Q: The target is a glyoxalase-like domain-containing protein from Pseudomonadota: MQNQFVAGAVIYAKDIERVSQFYFELAGLPVVQQEPGYALLESANFQLAVVAISPAIAAQITISSPPERRENTAIKLCFAVQNLVSAREVAVRLGGELNSPEREWEFQGNKVCDAHDPEGNVFQVRASAF

The starting antibody Fv is: VH: QVQLQESGPGLVKPSETLSLTCTVSGFSVSHYSWHWVRQAPGKGLEWLGVIWTQGIISYNTPFTSRLTISVDTSKNQFSLKLSSVTAADTAVYYCARGDLMALDHWGQGTLVTVSS VL: EIVLTQSPDFQSVTPKEKVTITCRASQSVSKYLHWYQQKPDQSPKLLIKHATELESGIPSRFSGSGSGTDFTLTINSLEAEDAATYYCQQFNLRGSTFGQGTKLEIK

A: All structures and outcomes here are computed predictions, not measurements.

Q: With each chain numbered sequentially, light Y32 hydrogen-bonds to target D15 and touches E17, while light L93 lies against target S20, Q21, F24 and V31. How does binding shift, if at all, with light Y32F/L93D?

A: Predicted binding shifts sharply downward from the starting design, our reference, and no reliable pose emerges. Losing the hydroxyl or putting a charge against hydrophobic residues could each be responsible.

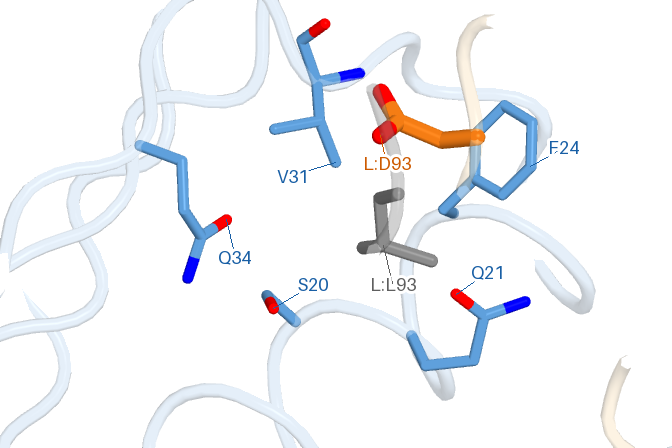
Light L93D, with the old side chain gray, the new one orange, and target residues including F24 and V31 blue. Throughout, dashed lines are the polar contacts of just the one model drawn; a bond that most other predictions lack is treated as absent in the text.

Q: Heavy Q54 touches target L26 and G28 and hydrogen-bonds to the L26 backbone. Which way does binding move when heavy Q54G is paired with light Y32H, beside target D15 and E17?

A: Far downward in the prediction, with no dependable pose. Glycine removes a side chain and histidine shortens one, so either may forfeit a hydrogen bond.

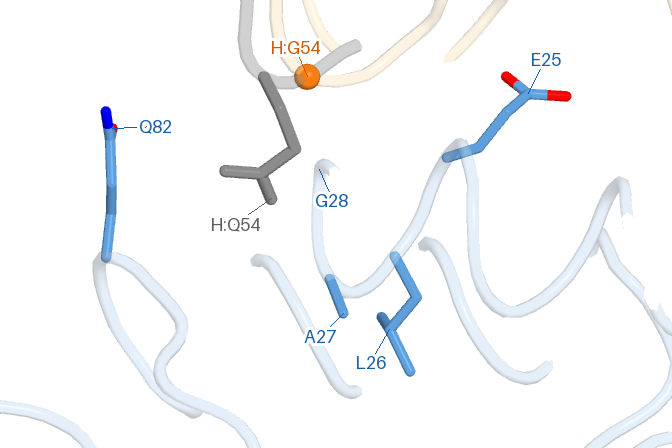
Heavy Q54G beside target L26, A27 and G28.

Q: Heavy W52 rests on target F24 and E25, sharing F24 with light L93. Does heavy W52Y/light L93N strengthen or weaken binding?

A: It is predicted to weaken it, and the pose is uncertain. Both mutations plausibly reduce hydrophobic cover over target F24, though their effects cannot be separated.

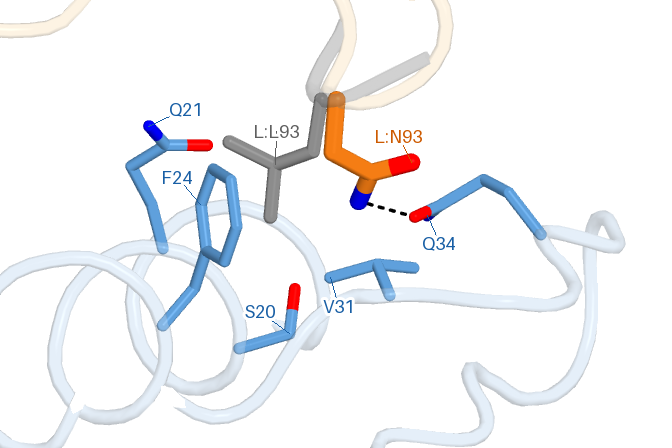
Light L93N beside target Q21, F24 and V31.

Q: Heavy H31 hydrogen-bonds to target S86 and E89, leans on E89, and bonds through its backbone to target R93. Is heavy H31V enhancing, neutral or detrimental?

A: Enhancing, as modelled, and this mutant becomes the reference. Valine keeps the backbone bond and sits against target E89 and V90. A compact nonpolar group seems to suit this helix better than histidine's hydrogen bonds do.

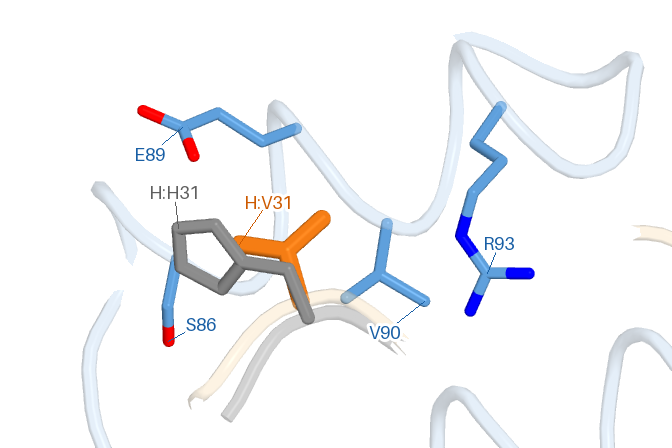
Heavy H31V beside target S86, E89, V90 and R93.

Q: Heavy Y32 lies against target R93. Is binding preserved with heavy Y32F?

A: Yes, predicted binding is essentially preserved, and the reference stays. Phenylalanine meets target R93 too, suggesting that the hydroxyl adds little.

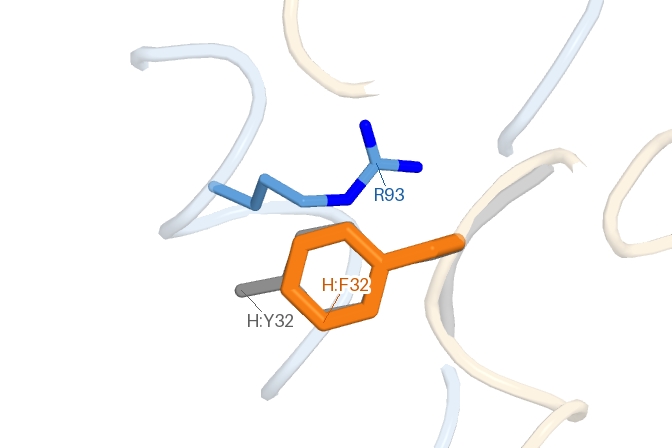
Heavy Y32F beside target R93.

Q: Heavy S30 only grazes target V90, and heavy L100 contacts target L94. Does binding shift with heavy S30G/L100I?

A: Not appreciably in the prediction, so neither mutation is kept. Glycine still grazes target V90, while isoleucine meets target R18 instead. Compared with the reference, heavy Q54 gains a hydrogen bond to the target E25 backbone, and light Y32 gains one to target D15. The changes may simply balance out.

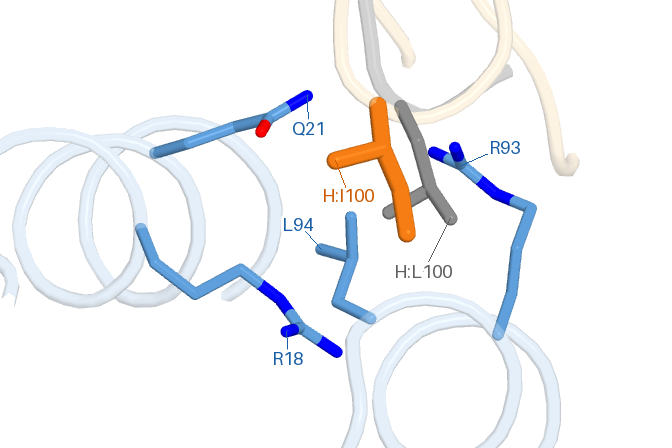
Heavy L100I among target R18, Q21, R93 and L94.

Q: Heavy M101 rests on target Q21. In which direction does heavy M101L move binding?

A: There is no clear computed change, and the reference stands. Leucine also rests on target Q21, so either of these similarly sized nonpolar side chains appears adequate.

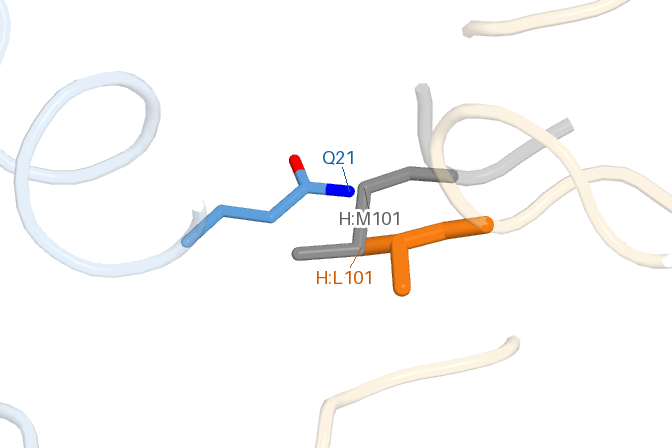
Heavy M101L beside target Q21.

Q: Heavy Q54V replaces the glutamine that touches target G28 and bonds to the target L26 backbone. Is binding expected to be stronger or weaker?

A: Weaker, by prediction, with no trustworthy pose to inspect. Valine, like the earlier glycine, lacks the reach and the amide that this target loop probably calls for.

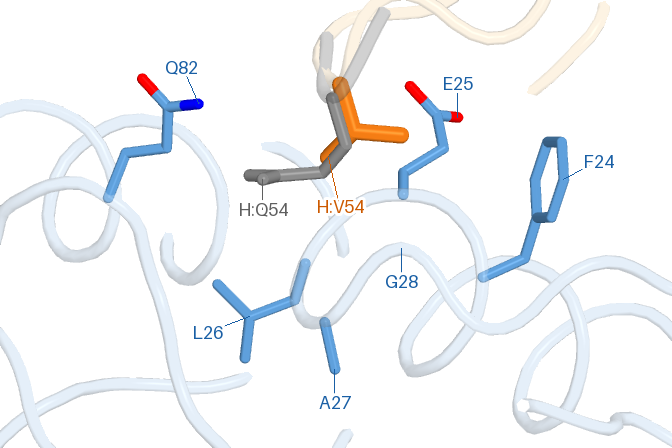
Heavy Q54V near target L26, G28 and Q82.

Q: How would you classify heavy Y32W, which enlarges the ring lying against target R93?

A: Detrimental to predicted affinity. Tryptophan still contacts target R93, and light Y32 gains a hydrogen bond to target D15, but heavy D99 no longer nestles against that arginine. The larger ring may crowd a site that accommodates tyrosine or phenylalanine.

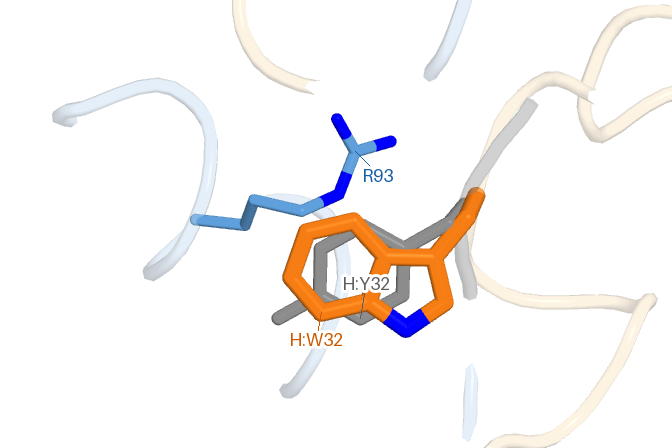
Heavy Y32W beside target R93.

Q: Heavy T53 hydrogen-bonds to the target E25 backbone and touches target V90, while heavy M101 meets target Q21. Is binding preserved with heavy T53P/M101L?

A: Preserved and improved, in the prediction, making this the new reference. Proline gives up the hydrogen bond but stays against target V90, leucine stays on target Q21, and light S30 gains a hydrogen bond to target E17. Since heavy M101L alone is neutral, proline is the likelier cause, perhaps by stiffening its loop.

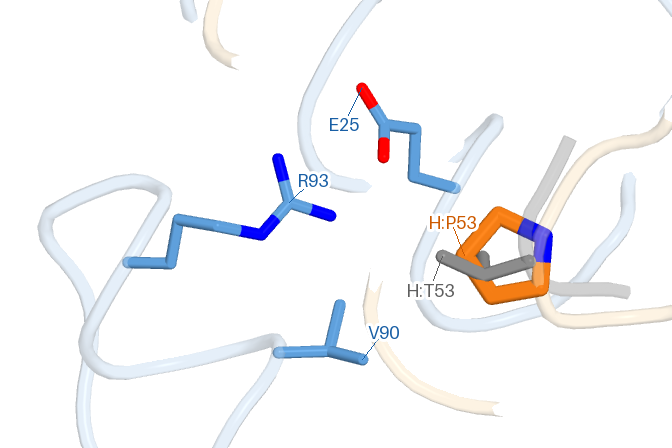
Heavy T53P near target E25, V90 and R93.

Q: Heavy V31 now contacts target S86, E89 and V90, with its backbone bonded to target R93. How does binding shift with heavy V31E?

A: Modelled binding shifts downward. Glutamate retains the backbone bond and the target E89 contact but loses the other two, and light S30 loses its bond to target E17. An acid beside target E89 is probably repelled and, like histidine, makes a poorer partner for target V90.

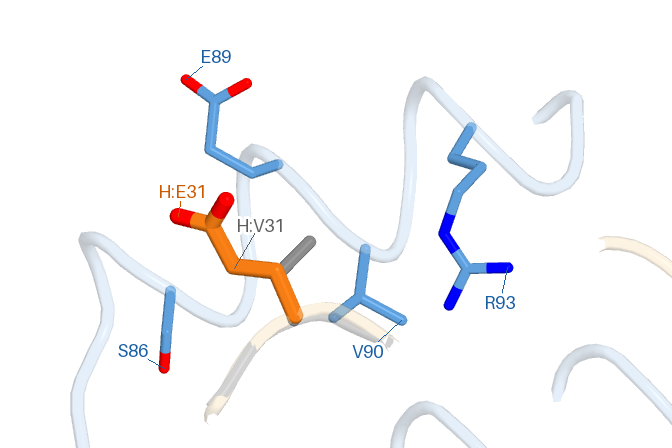
Heavy V31E beside target S86, E89 and V90.

Q: In the reference, light S30 hydrogen-bonds to target E17. Which way does light S30K take binding?

A: Neither way, as computed, so serine stays. Lysine lies against target E17 and forms a salt bridge with it. The cost of desolvating and ordering a long, charged side chain may cancel that attraction.

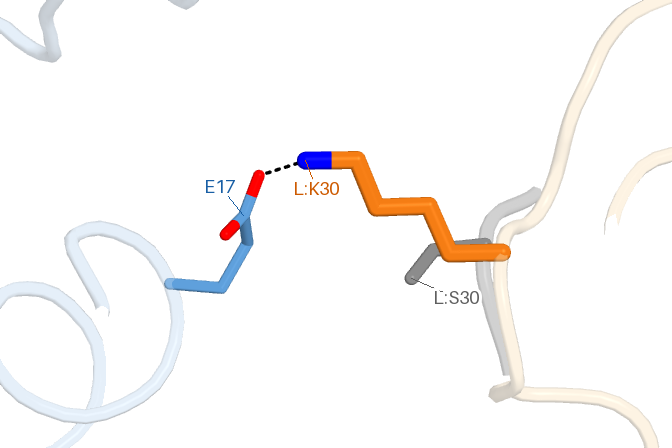
Light S30K beside target E17.

Q: Heavy Y32 still rests on target R93. With heavy T53P/M101L in place, does heavy Y32W strengthen or weaken binding?

A: It is again predicted to weaken it. Tryptophan keeps the arginine contact, but this time light R94 loses a hydrogen bond to the target V32 backbone. Extra bulk may nudge the antibody's seating, though the local contacts do not explain the result.

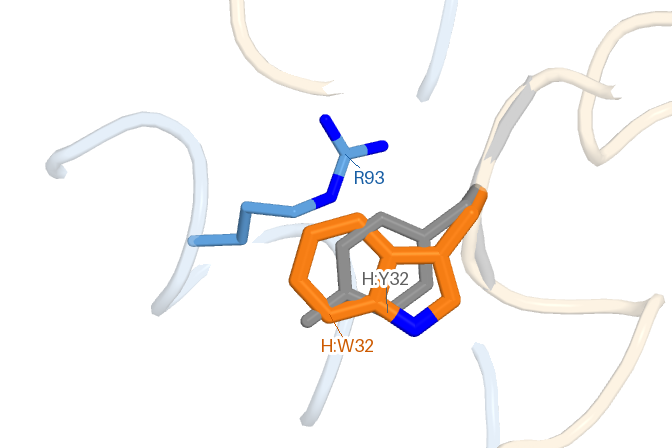
Heavy Y32W next to target R93.

Q: Heavy I56 covers target F24, G28 and P30, and heavy D99 sits against target R93 in a salt bridge. Is heavy I56P/D99Y enhancing, neutral or detrimental?

A: Strongly detrimental in the prediction, leaving no credible pose. Proline may distort a hydrophobic contact, and tyrosine cannot form the salt bridge. Either or both could matter.

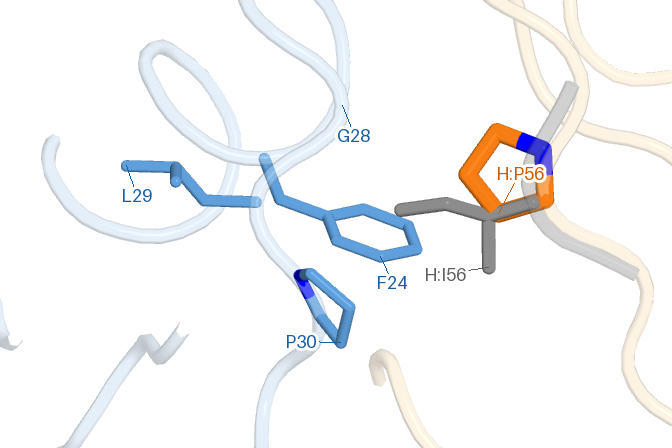
Heavy I56P beside target F24, G28 and P30.

Q: Light F91 has no consistent contact with the target. Is binding preserved with light F91Q?

A: Predicted binding is preserved and improved, and this mutant becomes the reference. Glutamine makes no consistent target contact either, so contacts do not explain the gain. An indirect effect on loop shape or chain pairing is possible.

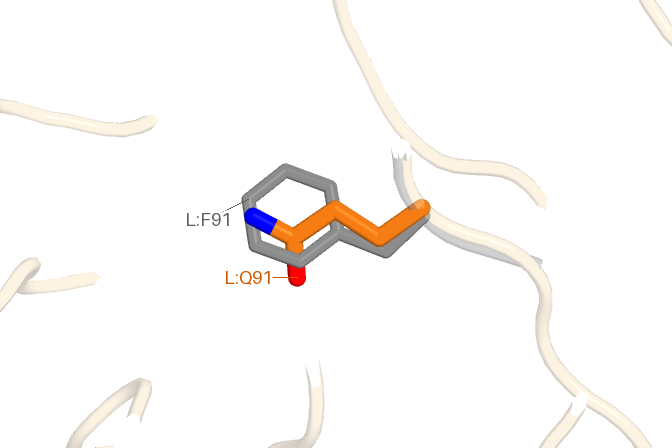
Light F91Q, with no target residue close enough to show.

Q: Which design ranks best overall?

A: The one carrying heavy H31V/T53P/M101L and light F91Q: VH: QVQLQESGPGLVKPSETLSLTCTVSGFSVSVYSWHWVRQAPGKGLEWLGVIWPQGIISYNTPFTSRLTISVDTSKNQFSLKLSSVTAADTAVYYCARGDLLALDHWGQGTLVTVSS VL: EIVLTQSPDFQSVTPKEKVTITCRASQSVSKYLHWYQQKPDQSPKLLIKHATELESGIPSRFSGSGSGTDFTLTINSLEAEDAATYYCQQQNLRGSTFGQGTKLEIK

Its predicted binding is far better than the starting design's, although confidence in the modelled interface is only moderate.

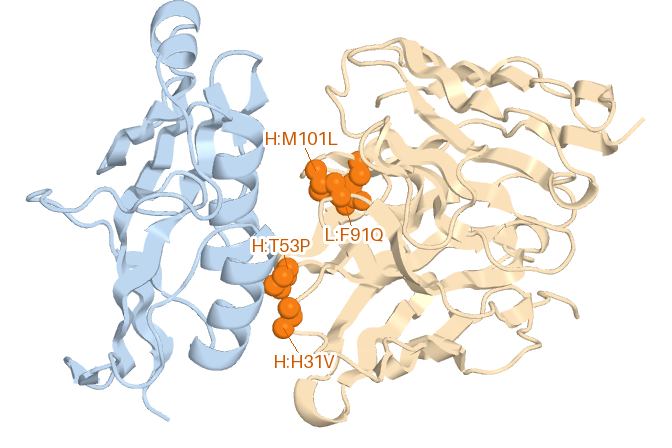
The final complex, with the target pale blue, the antibody pale orange, and side chains that differ from the start as orange spheres.

Q: What does this target want from a binder?

A: Around target V90, the predictions favor compact nonpolar residues: valine at heavy 31 and, probably, proline at heavy 53. Target R93 is best served by a single aromatic ring at heavy 32, alongside a salt bridge from heavy D99. Heavy W52, heavy I56 and light L93 give target F24 hydrophobic cover, though the evidence for these three and heavy D99 comes only from paired mutations.

Heavy 54 favors glutamine, which in the final model hydrogen-bonds to target L26 and Q82. Light S30 and Y32 meet target E17, and light 91 favors glutamine over phenylalanine. There is latitude for methionine or leucine at heavy 101, and serine or lysine at light 30.

The predictions argue against glutamate at heavy 31, tryptophan at heavy 32 and valine at heavy 54. Less certainly, they also discourage polar replacements around target F24 and removing the acid that pairs with target R93.